# Side-chain swaps in a nanobody against PqqD

The nanobody covers a largely helical face of coenzyme PQQ synthesis protein D (PqqD) from Bacillota, where aromatic and aliphatic side chains lie beside a polar loop. Every structure and binding effect here is computed rather than measured, and may be mistaken.

Target sequence: MKYAIQPGVLLETVCDEHLLIATGEARGKVPYVKNLNETGAWFWQLFEKQLDLAQIEQQAIQTFHISAEQAHNALTAFFGKLQNDGYLIVPKE

Starting nanobody: QVQLVESGGGLVQAGGSLKVSCAASGRSVSSLDFAWFRQAPGKEREFVSGILGEFLLLYADSVKGRFTISRDNTKNTVSLQMDSLKPEDTAVYYCAATSGIPRGYDSPSEYDYWGQGTQVTVSS

Computed backbone of the complex, before any changes:
């Protein structure tokens, strides 16, 4: 599955909190401001750097010393939730 | 400052179930990474389960399939549901948390905040 960031969604750090916020056209497509902890923000920032899901999985394996199955299951769930909530989209072909 | 308080420990027969909970105060559980560790008498504290970034769920091989970690942002708690309990699961269970990224997720040194522990005893 290939995801893109919903245009207008930004990660902002305010008072040591990481927030996914909607700006511009993303307002009305995103139900609320979402907090991410340091680990969640770290994964999001990899996505901002244009890494695909497989590359992010490799970073998770290297960083946390977890199995490929664990990384795949966790990130599939995480990004699926973000897509369902409007922070990520599946672009048309 | 973050404070963690465990609850839900007790005595249970082998094959039974028990749920331990960790109440956090001072910060939202959504801003932290959590792990459960346990320590039996005469042994080192060992990793049981973790929840990192709310989505990366980790389990020690010895508890995989029997234990389930979960987070409740409304109650500001992290819980460990323990099913099919064995006498070998007898230990003091500790909740641990960090506001950083625990790169050695199974290492106690990666966690900044600790509860006092709750005793779980599984009788044969």
């Amino acid at each position: 599955m290939k995801y893109a960031i919903q245009p207008g969604v930004l990660l902002e750090t305010v008072c040591d909190e990481h927030l996914l916020i909607a700006t511009g056209e993303a307002r009305g497509k995103v139900p609320y401001v979402k907090n991410l902890n340091e680990t969640g923000a770290w994964f999001w920032q990899l996505f901002e750097k244009q890494l695909d899901l497989a590359q992010i999985e490799q970073q998770a394996i290297q960083t946390f010393h977890i199995s490929a199955e664990q990384a795949h299951n966790a990130l599939t769930a995480f990004f699926g939730k973000l897509q369902n909530d409007g922070y990520l989209i599946v672009p048309k072909e | 400052q973050v404070q963690l308080v465990e609850s839900g420990g007790g005595l249970v027969q082998a094959g039974g179930s028990l749920k331990v909970s960790c109440a956090a105060s001072g910060r939202s559980v959504s801003s932290l990474d959590f792990a459960w560790f346990r320590q039996a008498p005469g042994k080192e504290r060992e990793f049981v389960s973790g929840i990192l970034g709310e989505f990366l769920l980790l389990y020690a091989d010895s508890v995989k399939g029997r234990f389930t970690i979960s987070r409740d942002n409304t109650k500001n708690t992290v819980s460990l549901q323990m099913d099919s309990l064995k006498p070998e699961d007898t230990a003091v269970y500790y909740c641990a948390a960090t506001s950083g990224i625990p790169r050695g997720y199974d290492s106690p040194s990666e966690y900044d905040y600790w509860g006092q522990g709750t005793q779980v005893t599984v009788s044969s």

Numbering is sequential along each chain and follows no antibody scheme. Each candidate is made from and compared with the baseline, the best design so far. Swaps are always in the binder.

## F55->L + L58->F + G100->Y

Q: In CDR2, F55 rests against target F43, A74 and F78, while L58 grazes target I66 and Q70. G100 in CDR3 brushes target E38 and T39. What does F55->L + L58->F + G100->Y do?

A: The candidate scores far below the baseline and has no reliable bound structure. Removing one ring and adding two may spoil the fit, but no single swap can be blamed.

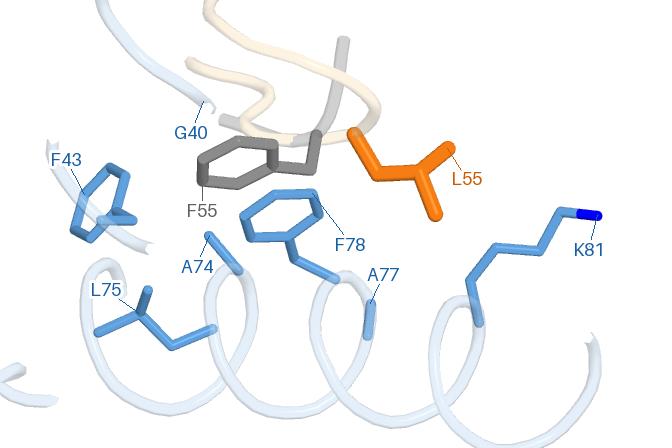
F55->L near target F43, A74 and F78, with the old side chain gray, the new one orange and target residues blue. Only one of the repeated predictions is pictured each time, with dashes for its possible hydrogen bonds; only those that persist from model to model count as bonds in the text.

## L58->N

Q: L58 only skims target I66 and Q70. How does L58->N fare?

A: Predicted affinity is lower. Asparagine skims the same pair, while binder F55 trades target F43 for A77. A polar amide may be a poorer neighbor for I66 than leucine.

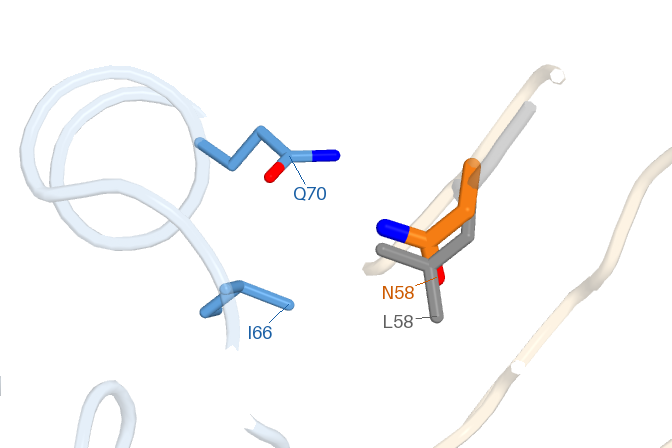
L58->N beside target I66 and Q70.

## G100->A

Q: G100 lies just within reach of target E38 and T39. What comes of adding a methyl group with G100->A?

A: It scores about level with the baseline, and glycine stays. Alanine only brushes E38, so the methyl seems tolerated without adding anything useful.

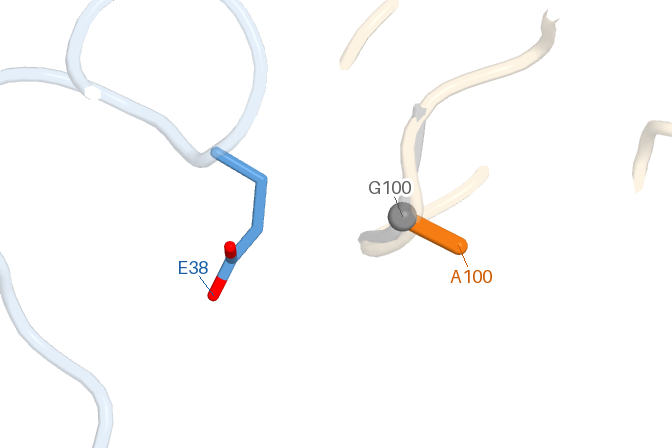
G100->A beside target E38.

## S99->V

Q: S99 in CDR3 makes glancing contact with target E38. What is the effect of S99->V?

A: This candidate is predicted to bind more tightly and becomes the baseline. Valine is equally peripheral, while binder F55 leaves target F43 and gains A77 and K81. The branched side chain may steady CDR3, though its contacts do not explain the gain.

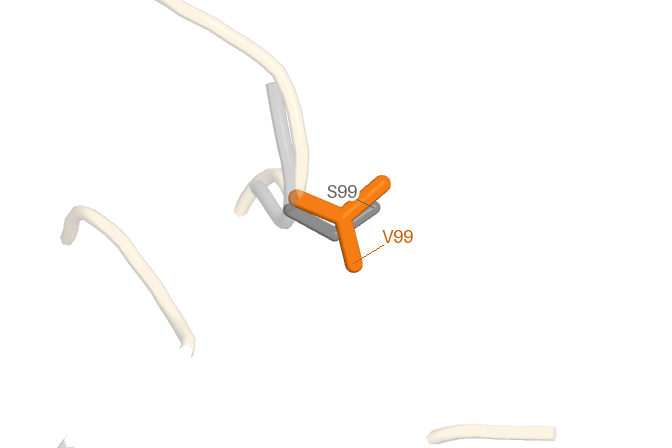
S99->V, with no target residue close enough to be drawn.

## I101->L

Q: I101 in CDR3 nestles among target E38, T39, W42 and F64. How does its isomer do in I101->L?

A: It scores below the baseline. Leucine keeps T39, W42 and F64 but loses E38. Binder F55 also loses target A74, while binder Y105 gains target H65. Moving the branch point may slightly alter how the nanobody sits.

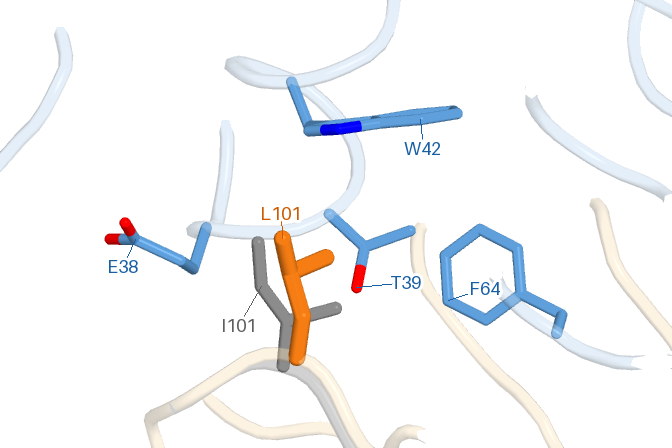
I101->L among target E38, T39, W42 and F64.

## S31->T + D33->H + I101->L

Q: In CDR1, S31 grazes target N37, and D33 hydrogen-bonds to target N37 and T39. I101 contacts target E38, T39, W42 and F64. What about S31->T + D33->H + I101->L?

A: Predicted affinity is higher, and all three swaps enter the baseline. T31 meets target E17 and N35. H33 lies against target N37 and E38 and hydrogen-bonds to both the side chain and backbone of T39. L101 keeps target W42 and F64.

Elsewhere, binder R27 gains a salt bridge to target D16, and binder S30 and L52 gain backbone hydrogen bonds with target N37, though binder Y105 loses target I66. Since I101->L alone scores lower, the CDR1 pair probably drives the gain, perhaps by fitting the polar loop better and removing a negative charge near target E38.

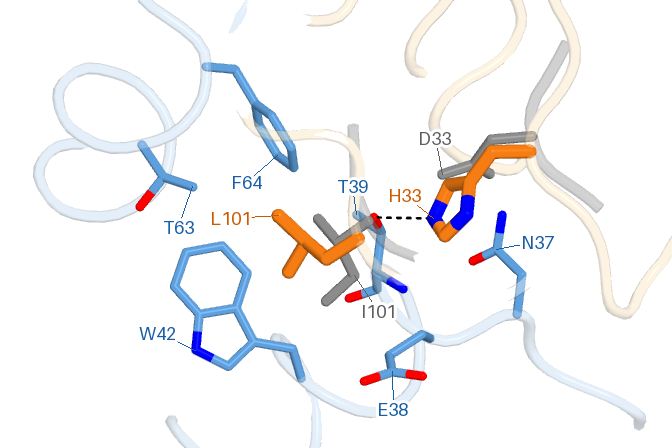
I101->L and D33->H near target N37, E38, T39, W42 and F64.

## H33->W + L58->Q + V99->R

Q: H33 engages target N37, E38 and T39, L58 now leans on target I66, and V99 is at the edge of target D16 and E38. Where does H33->W + L58->Q + V99->R land?

A: It lands far below the baseline, with no dependable complex. Tryptophan may crowd the histidine's site and glutamine may suit I66 poorly, but the effects cannot be separated.

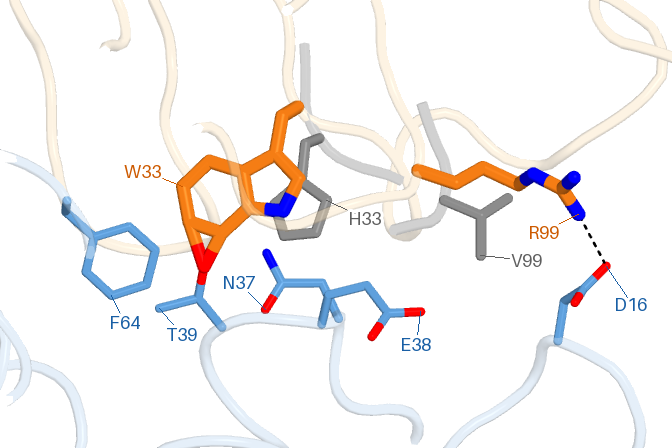
H33->W and V99->R near target D16, N37, E38 and T39.

## R27->Y + H33->Q + L56->N

Q: R27 in CDR1 forms a salt bridge with target D16, H33 hydrogen-bonds to target T39, and L56 in CDR2 covers target F64, I66 and A74. What follows from R27->Y + H33->Q + L56->N?

A: The candidate is predicted to bind far more weakly, and its placement is uncertain. It gives up a charge pair, the histidine ring and a hydrophobic contact together, and any of them could matter.

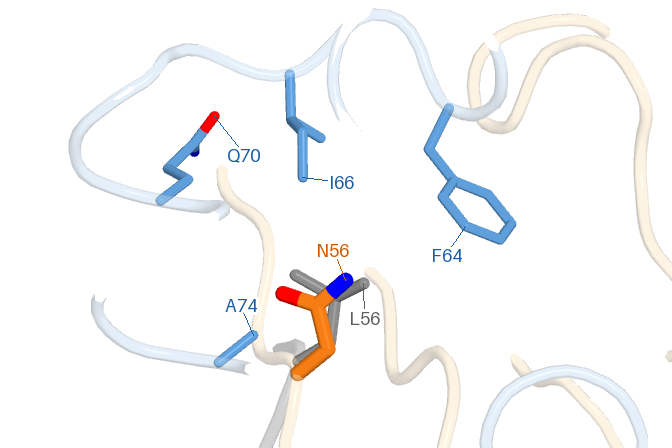
L56->N near target F64, I66, Q70 and A74.

## L101->D

Q: L101 sits against target W42 and F64. What happens with L101->D?

A: Predicted affinity is far lower, and no convincing binding mode emerges. Burying a carboxylate against aromatic rings, close to the acidic target E38, is probably costly.

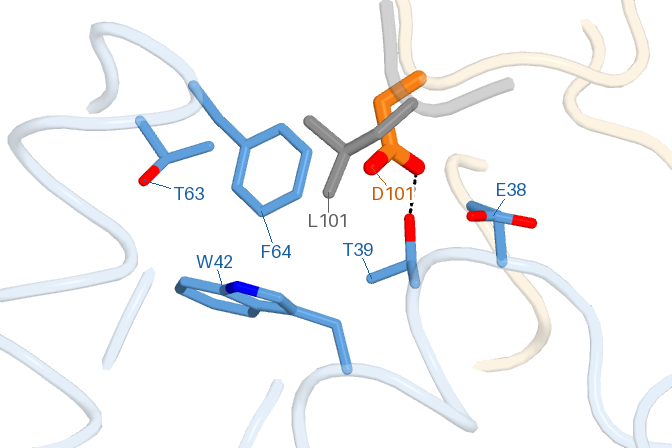
L101->D near target E38, W42 and F64.

## F55->W

Q: F55 contacts target A74, A77, F78 and K81. How does the larger ring of F55->W compare?

A: It scores far below the baseline. Tryptophan keeps A77, F78 and K81 but loses A74. In CDR1, R27 loses its salt bridge to target D16 and T31 loses target E17, suggesting that the extra bulk shifts the whole nanobody.

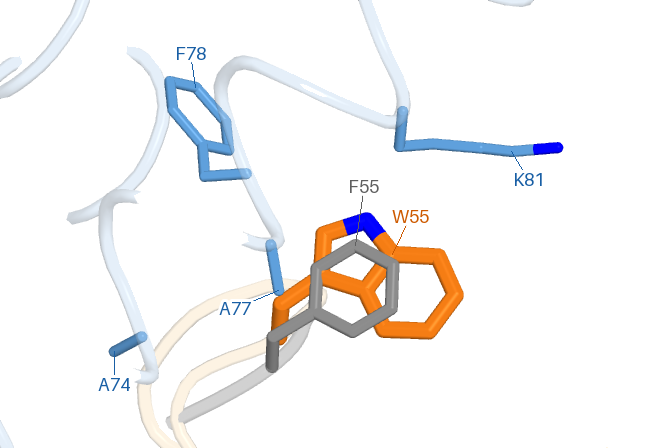
F55->W beside target A74, A77, F78 and K81.

## R103->L

Q: R103 in CDR3 lies against target T63. What does R103->L bring?

A: This candidate is predicted to bind far more weakly and cannot be placed with confidence. That one contact hardly explains so large a drop. Arginine's reach or charge may help shape the loop.

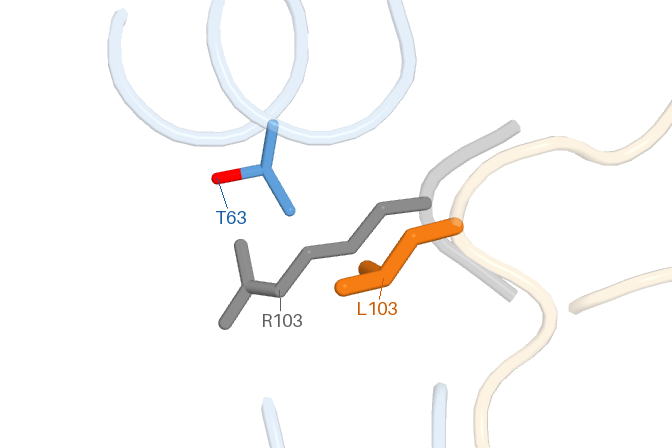
R103->L beside target T63.

## H33->N + L101->R + Y105->F

Q: H33 engages target N37, E38 and T39, L101 meets target W42 and F64, and Y105 in CDR3 also touches F64. How does H33->N + L101->R + Y105->F turn out?

A: It scores far below the baseline, without a trustworthy bound structure. As with aspartate, a charge at binder position 101 is a plausible cause, though the other swaps may contribute.

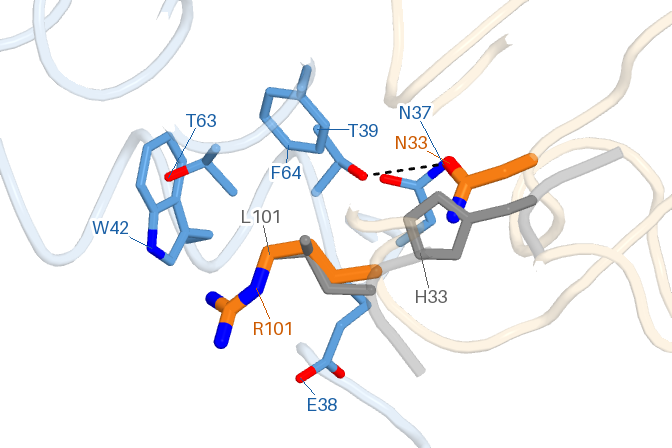
L101->R and H33->N near target N37, T39, W42 and F64.

## L58->Y

Q: L58 leans on target I66. What is the result of L58->Y?

A: Predicted affinity is far lower, and the model finds no reliable arrangement. Taken with the asparagine result, this suggests a preference for a nonpolar side chain of moderate size.

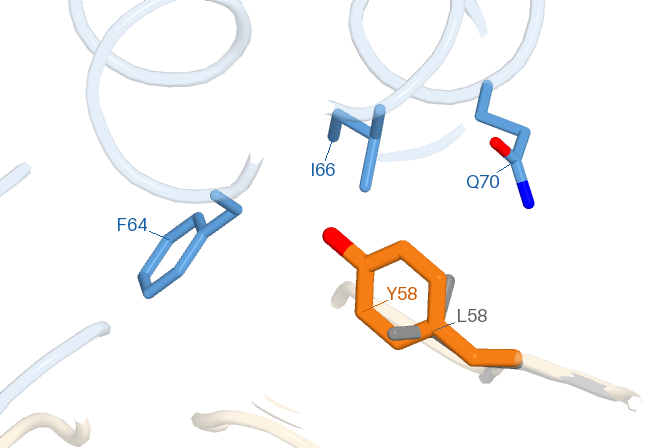
L58->Y near target F64, I66 and Q70, with the variant laid onto the earlier design's pose.

## L52->I + E54->W + V99->Y

Q: In CDR2, L52 touches target F64 and makes backbone hydrogen bonds to target N37 and T39, while E54 forms a salt bridge with target K34. V99 skims target D16 and E38. What does L52->I + E54->W + V99->Y yield?

A: The candidate scores far below the baseline. W54 spreads over target K34, L36, F78, K81 and L82 and hydrogen-bonds to the backbone of A77. I52 touches target T39 and F64, and Y99 only grazes E38. However, binder positions 30, 32 and 52 all lose their backbone bonds to target N37, which the added hydrophobic contact apparently cannot offset.

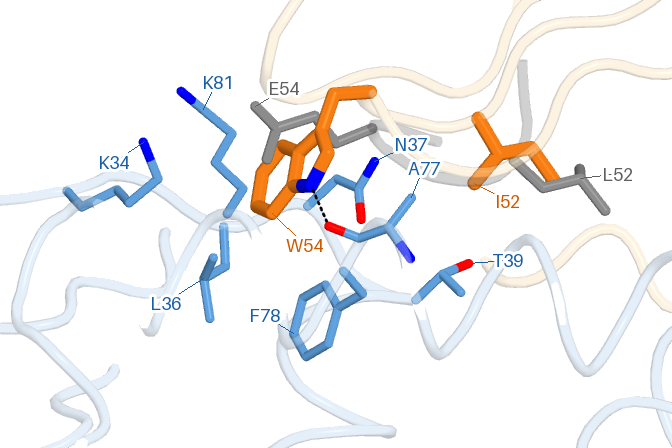
E54->W and L52->I near target K34, L36, N37, F78 and K81.

## S30->E + F55->Y + Y105->I

Q: S30 in CDR1 hydrogen-bonds to target N35 and the backbone of N37. F55 contacts target A74, A77, F78 and K81, and Y105 touches target F64. How does S30->E + F55->Y + Y105->I do?

A: It is predicted to bind far more weakly. E30 merely brushes N35 and N37, Y55 loses A74, and I105 makes a backbone hydrogen bond with F64. Binder L32 and L52 lose backbone bonds to target N37 and T39, respectively. A loosened grip on this stretch may be the cause, whichever swap is responsible.

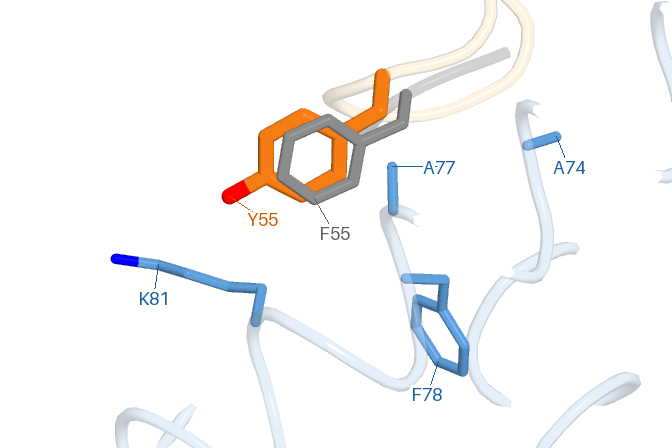
F55->Y beside target A74, A77, F78 and K81.

## G53->T + D106->K

Q: G53 in CDR2 scarcely reaches target N37, and D106 in CDR3 has no lasting target contact. What comes of G53->T + D106->K?

A: The pair scores above the baseline and is carried forward. T53 settles against target T39, while K106 still has no stable contact. The gain comes although binder L52 loses its backbone bond to T39, E54 its salt bridge to target K34, and L56 its contact with target F64. Threonine may fill a gap, or lysine may suit the target's acidic residues from a distance, but neither is tested alone.

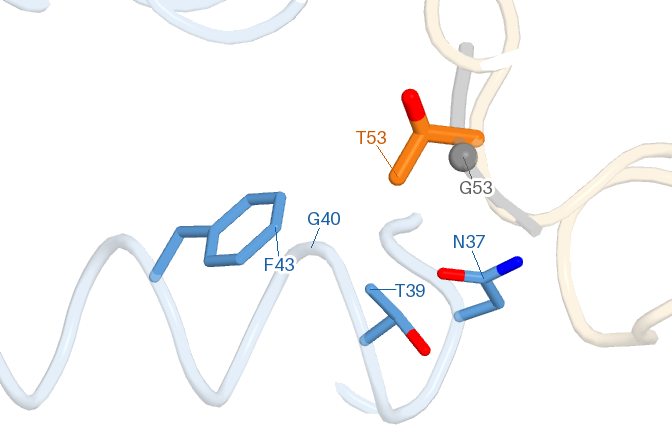
G53->T near target N37, T39, G40 and F43.

## H33->D + T53->G

Q: H33 lies against target N37 and E38 and bonds to T39, which T53 also touches. What happens when H33->D + T53->G restores the starting residues?

A: Predicted affinity is far lower. D33 hydrogen-bonds to N37 and T39 but lacks histidine's packing and its bond to the T39 backbone, and G53 makes only faint contacts. Binder T31 loses target N35 and L52 loses its bond to N37, although E54 regains target K34. Positions 33 and 53 appear to matter as a pair, with their shares unknown.

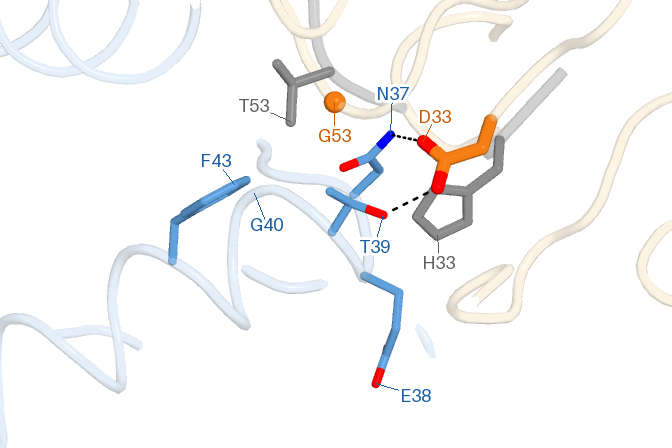
H33->D and T53->G near target N37, E38, T39 and G40.

## The resulting design

The best design carries S31->T + D33->H + G53->T + S99->V + I101->L + D106->K. It scores far above the start, and its interface is predicted with confidence.

Final nanobody: QVQLVESGGGLVQAGGSLKVSCAASGRSVSTLHFAWFRQAPGKEREFVSGILTEFLLLYADSVKGRFTISRDNTKNTVSLQMDSLKPEDTAVYYCAATVGLPRGYKSPSEYDYWGQGTQVTVSS

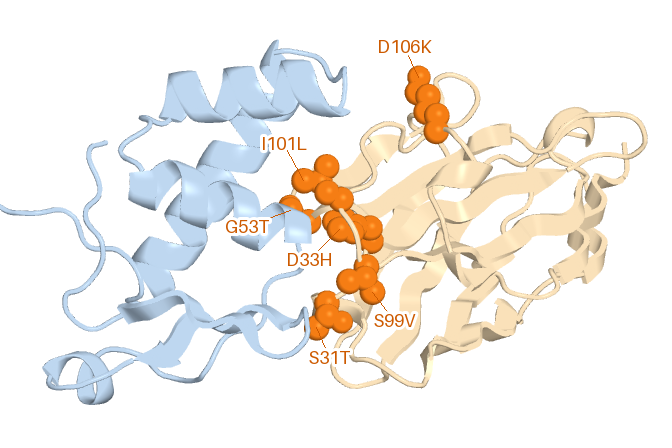
The final complex, with the target pale blue, the binder pale orange and side chains that differ from the start as orange spheres.

## What this target wants

The predictions favor a close polar fit along target N35 to T39. Binder S30, L32 and L52 supply backbone hydrogen bonds to N37, alongside histidine at 33 and compact threonines at 31 and 53. Binder R27 adds a salt bridge to target D16, whereas the one to target K34 seems dispensable.

On the helices and the adjoining loop, they favor hydrophobic side chains of the proper size: phenylalanine at binder 55 against target A74, A77, F78 and K81, leucines at 56 and 58 near target I66, and leucine or isoleucine at 101 against target W42 and F64. They also favor keeping binder R103 and placing valine at 99, for reasons the contacts leave unclear.

They disfavor charge at binder 101, a larger ring at 55, asparagine or tyrosine at 58, and added bulk that comes at the expense of the backbone bonds to target N37.